The SRCR domain of human lysyl oxidase homolog 4 poses a problem of mixed chemistry: exposed hydrophobic side chains lie among charged and polar ones, and a binder must cover the former while accommodating the latter. Here a 77-residue minibinder faces that surface with its second and third helices. All structures and binding effects described are computed predictions, not measurements.

Target sequence: VRLRSGAQVGEGRVEVLMNRQWGTVCDHRWNLISASVVCRQLGFGSAREALFGARLGQGLGPIHLSEVRCRGYERTLSDCPALEGSQNGCQHENDAAVRCN

Starting binder: SRLARRRYRRFKRQLRKARRIIEENPVSDEASEFYNQIVHAVDIYLQAIEDGAPPWGLEIDFNLISDALAYLERLLQ

Predicted starting complex, target first:
Amino acid sequence: VRLRSGAQVGEGRVEVLMNRQWGTVCDHRWNLISASVVCRQLGFGSAREALFGARLGQGLGPIHLSEVRCRGYERTLSDCPALEGSQNGCQHENDAAVRCN
Amino acid sequence: SRLARRRYRRFKRQLRKARRIIEENPVSDEASEFYNQIVHAVDIYLQAIEDGAPPWGLEIDFNLISDALAYLERLLQ
């Protein structure tokens, strides 16, 4: 996982590497618990905010994950329950982001 | 678990107090939006309890929500 287009270290649009491509995460049902898994995976501790609506910019690659429903204790975002690909009308205007602590 | 359910109830009480402050005072959009994110996280915490999450996993979620509530309380000062 990586963060892109943030103003500072520890914030950015969430991107995941799948099928040898960086792609984005849909903000449908995006939440603080799932954002925290991303922050912890990257070594930033917990999340300060879950961000929606491509607030930190739209990505250009595929939308890899939709309806991410982390329980909070997963080691990586890829371990969280989720749908693969763009689902339910998700577009890059719905790219999820985080602000870590 | 009995501890986790007690903690959930405490979070709900804290959220009710925070909601009252938000309704009674002009607060930033940031504080209001963050309040809603905590409400959602507490709902997920309850679901994890219902799903039988292990104690160490519930502790991770508890710590996240506790820290988030502390930050919200600072925003509401």

Each variant is compared with the template, the best design so far. Residues belong to the binder unless marked as the target's.

## Variant 1

Q: Q37, in helix 2, rests on target A50 and hydrogen-bonds to its backbone. I60, in helix 3, touches target Y73. What do Q37I and I60F do together?

A: They are predicted to diminish binding greatly, and no reliable pose emerges. Isoleucine's side chain cannot hydrogen-bond and phenylalanine may crowd its neighbours, but neither replacement can be singled out.

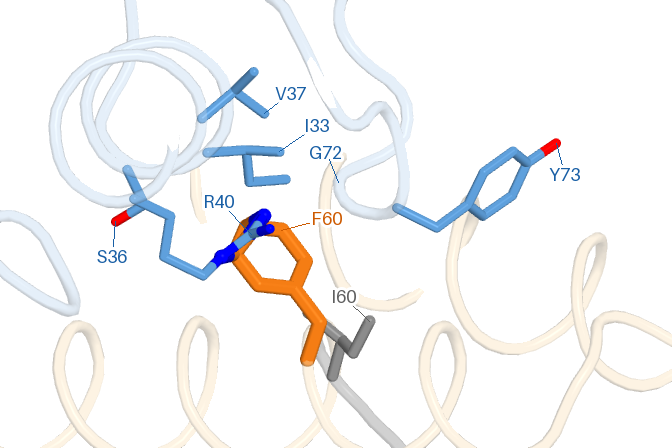
I60F near target I33, R40 and Y73, with the old side chain gray, the new one orange and target residues blue. Only one of the repeated predictions is pictured each time, with dashes for its possible hydrogen bonds; the description keeps to bonds found in a majority of the models.

## Variant 2

Q: A41, in helix 2, sits against target I33. How does A41G fare?

A: The modelled interface deteriorates sharply, leaving the binder's placement uncertain. Glycine probably both removes a useful methyl group and loosens the helix.

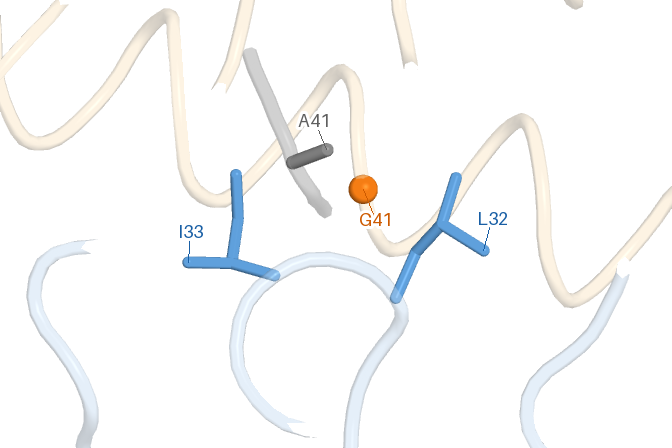
A41G laid onto the template's pose, beside target L32 and I33.

## Variant 3

Q: E33, in helix 2, forms a salt bridge with target R55. What follows the charge reversal E33R?

A: It is predicted to boost binding greatly and becomes the template. Arginine pairs with target E49, despite lying near the positive target R55. Because binder E30 starts close to that same glutamate, the replacement may relieve a cluster of negative charge.

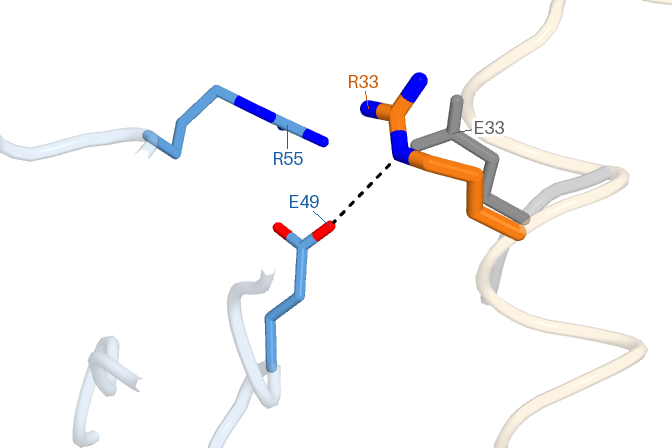
E33R with target E49 and R55.

## Variant 4

Q: F34, in helix 2, leans on target E49. What does F34W do?

A: The modelled interface deteriorates markedly. Tryptophan reaches target L32 and R48 as well as E49, but Q37 loses its packing against target A50. The larger ring may gain its contacts by displacing a neighbour.

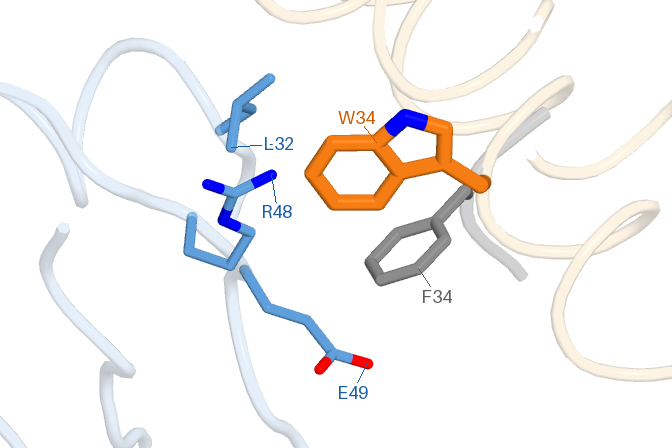
F34W with target L32, R48 and E49.

## Variant 5

Q: L64, in helix 3, nestles against target L32, I33 and S36. What happens with L64F?

A: Binding is predicted to diminish steeply, and no convincing complex forms. The rigid aromatic ring is probably too bulky for this spot.

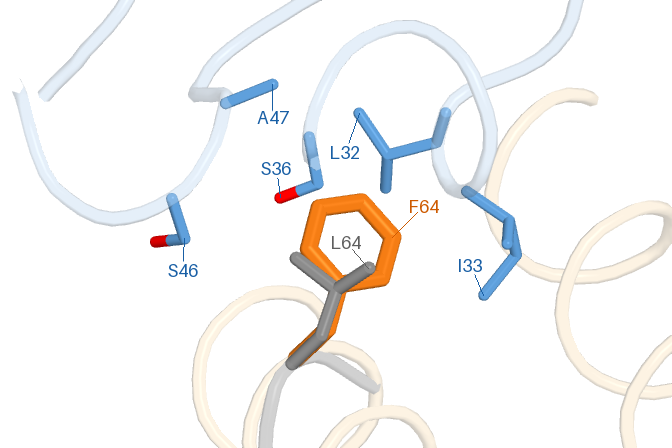
L64F laid onto the template's pose, near target L32, I33 and S36.

## Variant 6

Q: In helix 2, H40 contacts target N31 and A41 contacts target I33. What comes of H40D with A41L?

A: The modelled interface deteriorates severely, with no dependable pose. Leucine could overfill a tight space, or aspartate could be costly to shield from water; the pair leaves this unresolved.

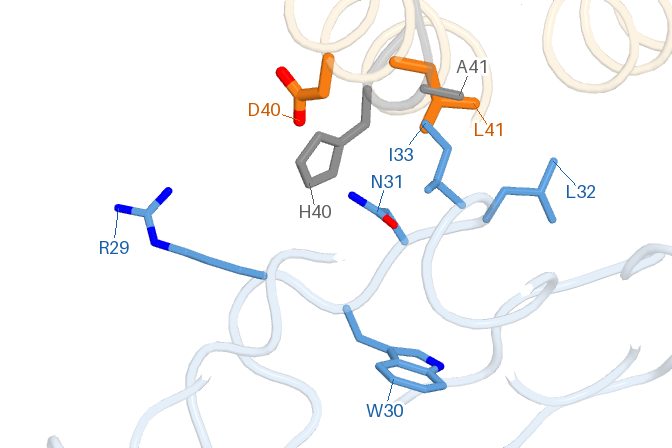
H40D and A41L near target N31, L32 and I33.

## Variant 7

Q: R33 bridges to target E49 and lies near target R55. How does R33L compare?

A: It is predicted to diminish binding. Leucine makes no lasting contact with the target, so the missing salt bridge is the likely cost.

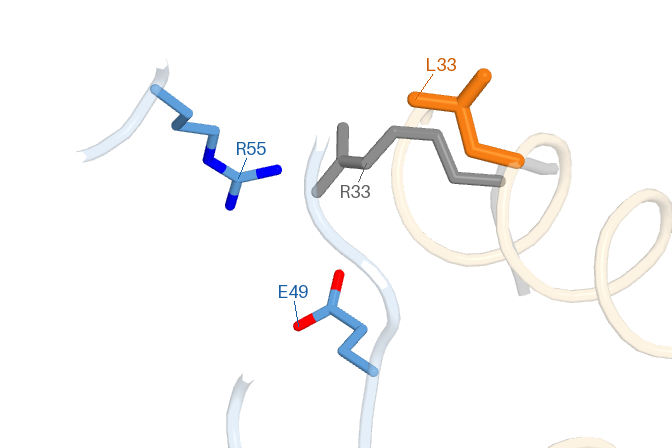
R33L with target E49 and R55.

## Variant 8

Q: What if R33A puts a small side chain in place of that same partner of target E49?

A: The modelled interface deteriorates, and alanine finds no steady partner. Together with leucine, this suggests that arginine contributes more than the mere removal of the original acid.

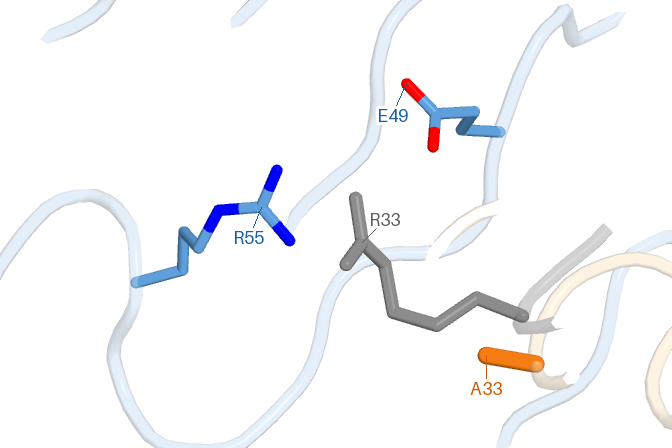
R33A with target E49 and R55.

## Variant 9

Q: H40 lies against target N31. What does H40Y change?

A: Predicted binding is essentially unchanged, so the template stays. Tyrosine keeps that contact and hydrogen-bonds to target R29. The new bond may only repay those given up with water.

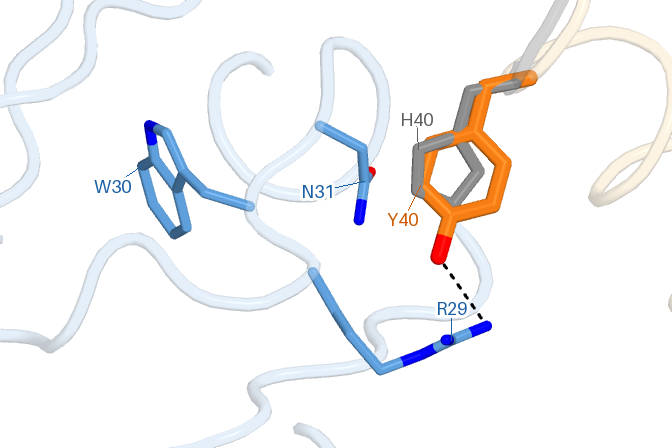
H40Y with target R29, W30 and N31.

## Variant 10

Q: D61, in helix 3, only grazes target I33, R71, G72 and Y73. What is the effect of D61Q?

A: It is predicted to diminish binding. Glutamine meets target I33 and hydrogen-bonds to the backbone of target R71, while Q37 gains contact with target E49. However, loop residues A53 and P54 both leave target Y73, which may outweigh those gains.

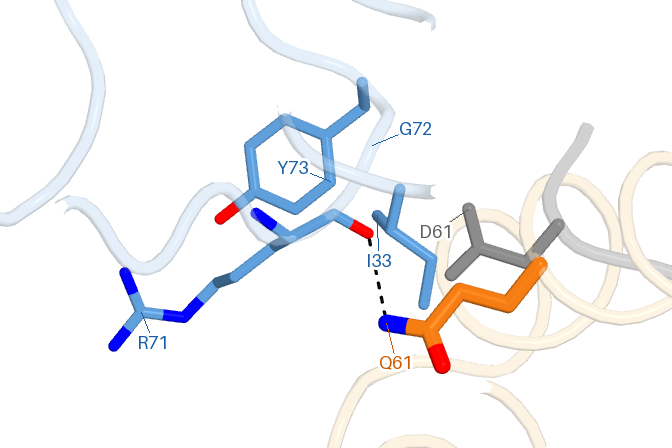
D61Q with target I33, R71, G72 and Y73.

## Variant 11

Q: I60 touches target Y73, and L64 meets target L32, I33 and S36. How do I60S and L64W fare together?

A: The modelled interface deteriorates drastically, and the binder cannot be placed reliably. Crowding by tryptophan would agree with L64F, though serine may also cost hydrophobic contact.

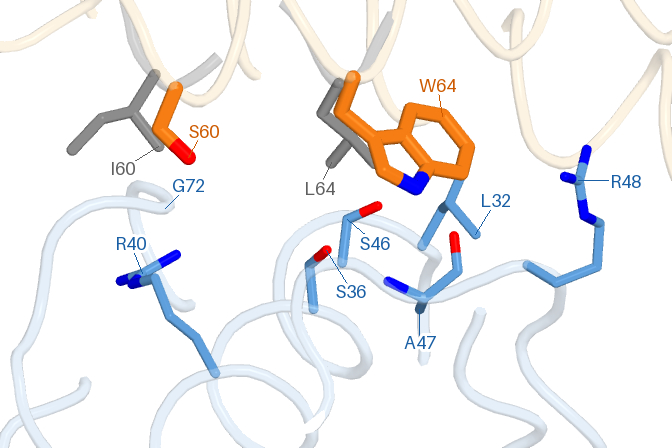
I60S and L64W laid onto the template's pose, near target L32, S36, R40 and G72.

## Variant 12

Q: I44, in helix 2, rests on target N31 and I33. What follows I44M?

A: Binding is predicted to diminish greatly. Methionine keeps both partners, while A53 loses target Y73. The contacts alone do not explain so large an effect.

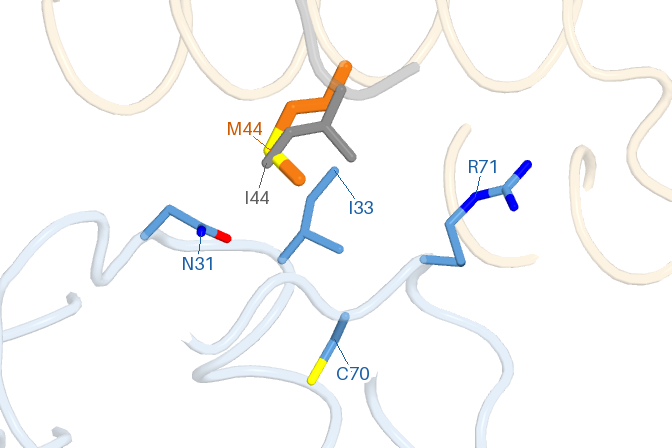
I44M with target N31, I33, C70 and R71.

## Variant 13

Q: Q37 holds target A50 through packing and a backbone hydrogen bond. What does Q37K do?

A: The modelled interface deteriorates sharply, and no trustworthy pose remains. Lysine probably cannot reproduce the amide's bonding geometry and brings a charge into close quarters.

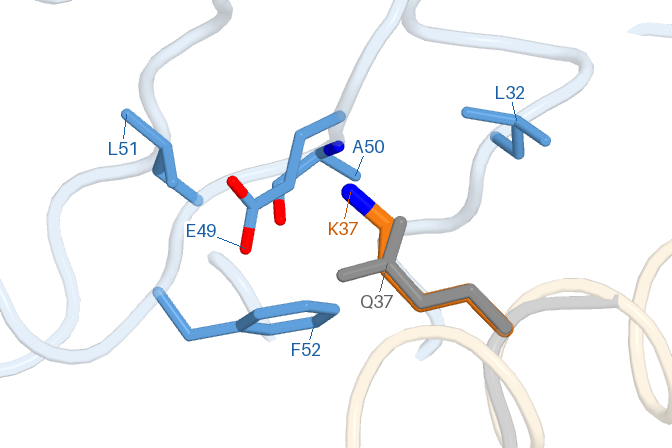
Q37K laid onto the template's pose, near target E49, A50 and F52.

## Variant 14

Q: W56, in helix 3, lies against target Y73. How does W56F compare?

A: It is predicted to diminish binding substantially. Phenylalanine merely brushes target Y73, and A53 loses that contact too. Tryptophan's broader ring seems necessary to reach the tyrosine.

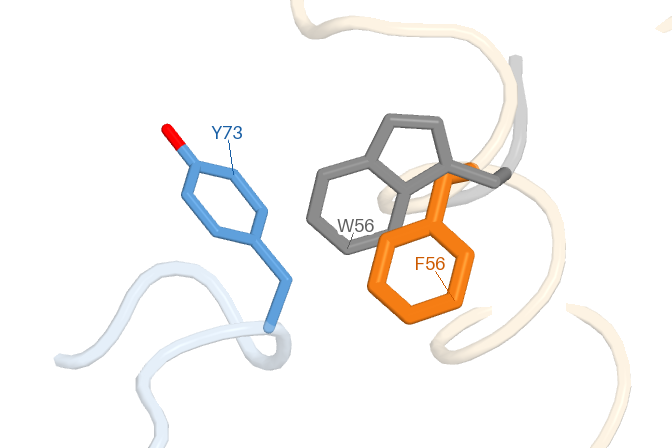
W56F with target Y73.

## Variant 15

Q: A53 contacts target Y73, while D61 skims target I33, R71, G72 and Y73. What comes of A53L with D61N?

A: The modelled interface holds about level, and the template is kept. Leucine touches target R71 and Y73; asparagine meets target I33 and hydrogen-bonds to the backbone of target R71. P54 loses target Y73, perhaps cancelling the gains.

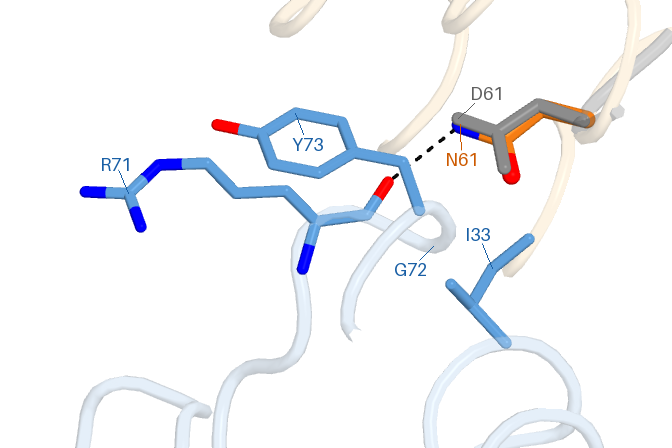
D61N with target I33, R71, G72 and Y73.

## Variant 16

Q: A41 presents its methyl group to target I33. What happens with A41I?

A: Binding is predicted to diminish severely, without a credible pose. Given the glycine and leucine variants, this position appears to need a side chain but to have room for only a small one.

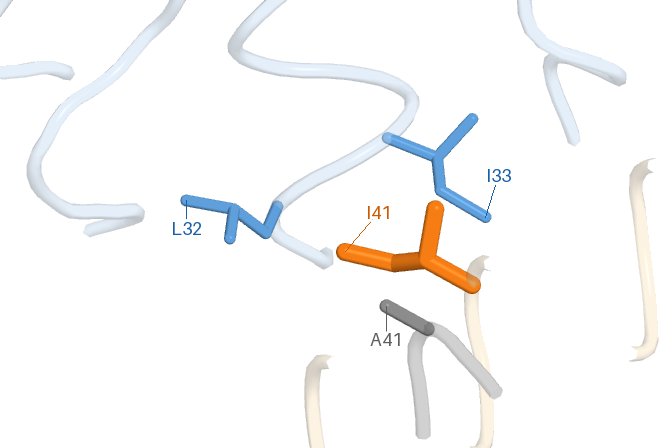
A41I with target L32 and I33.

## Variant 17

Q: L64 contacts target L32, I33 and S36. What does the isomeric replacement L64I do?

A: The modelled interface improves, making this the template. Isoleucine keeps target I33 and S36, while A41 picks up target L32 and D67 hydrogen-bonds to target S46. Branching nearer the backbone may let the helices settle more snugly.

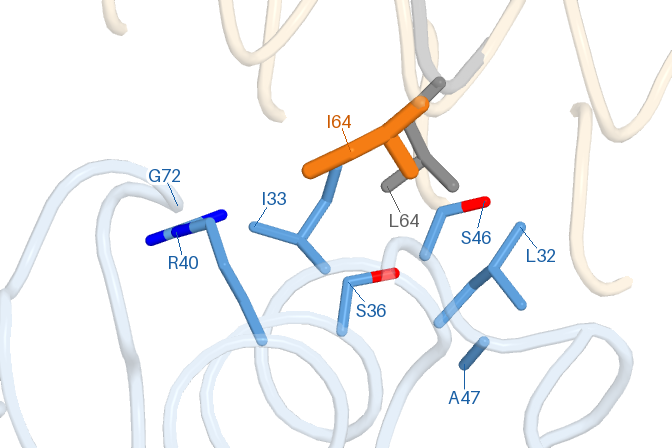
L64I near target L32, I33, S36 and S46.

## Variant 18

Q: F34 leans on target E49, and D61 lightly touches target I33, R71, G72 and Y73. How do F34V and D61L fare together?

A: They are predicted to boost binding, and both are carried forward. Valine retains target E49 and leucine settles against target I33, although E30 comes near the like-charged target E49 and I44 loses target N31. Added hydrophobic cover or reduced bulk at position 34 could be responsible; their shares cannot be separated.

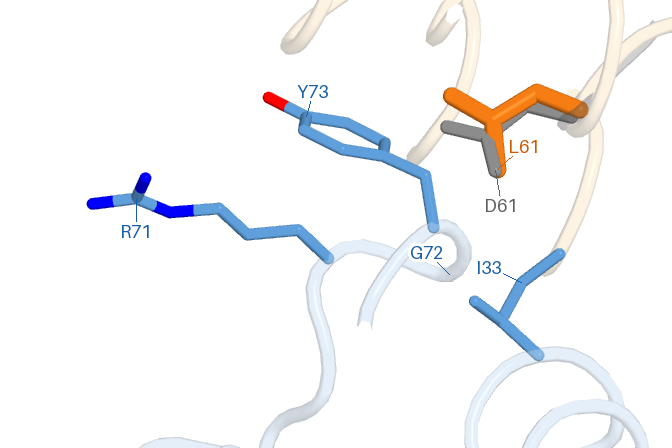
D61L with target I33, R71, G72 and Y73.

## What the target wants

The best design carries E33R, F34V, D61L and I64 in place of leucine (L64I). Its interface is confidently modelled, and its predicted binding is far better than that of the start.

Final binder: SRLARRRYRRFKRQLRKARRIIEENPVSDEASRVYNQIVHAVDIYLQAIEDGAPPWGLEILFNIISDALAYLERLLQ

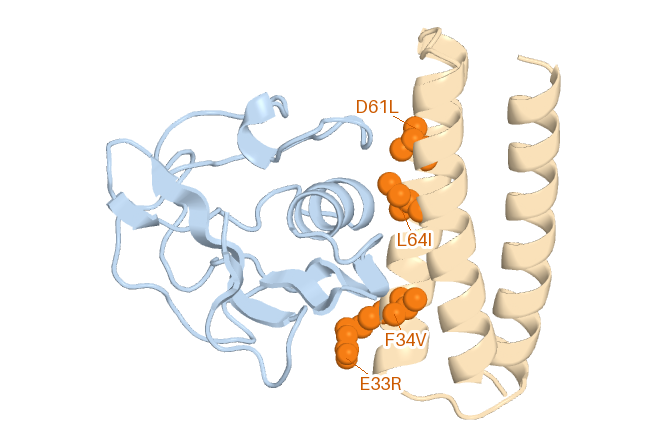
The final complex, with the target pale blue, the binder pale orange and side chains that differ from the start as orange spheres.

The predictions favor closely fitted aliphatic side chains around target I33: alanine at binder position 41, isoleucine at 44 and 64, and leucine at 61, tested only alongside valine at 34. They also favor keeping target Y73 covered by the large W56 ring, with A53, P54 and I60 nearby.

Among polar contacts, they favor the Q37 amide against the backbone of target A50 and arginine at 33 facing target E49. Position 40 accepts histidine or tyrosine. In the final model, E30 and Y71 also engage target R99, and D67 bonds to target S46, though these positions are untested.

The predictions argue against glycine or bulk at 41, aromatic rings at 64, tryptophan at 34, methionine at 44, lysine at 37, a smaller ring at 56, and acidic or nonpolar residues at 33. New contacts seem to offer little when they come at the expense of those with target A50 or Y73.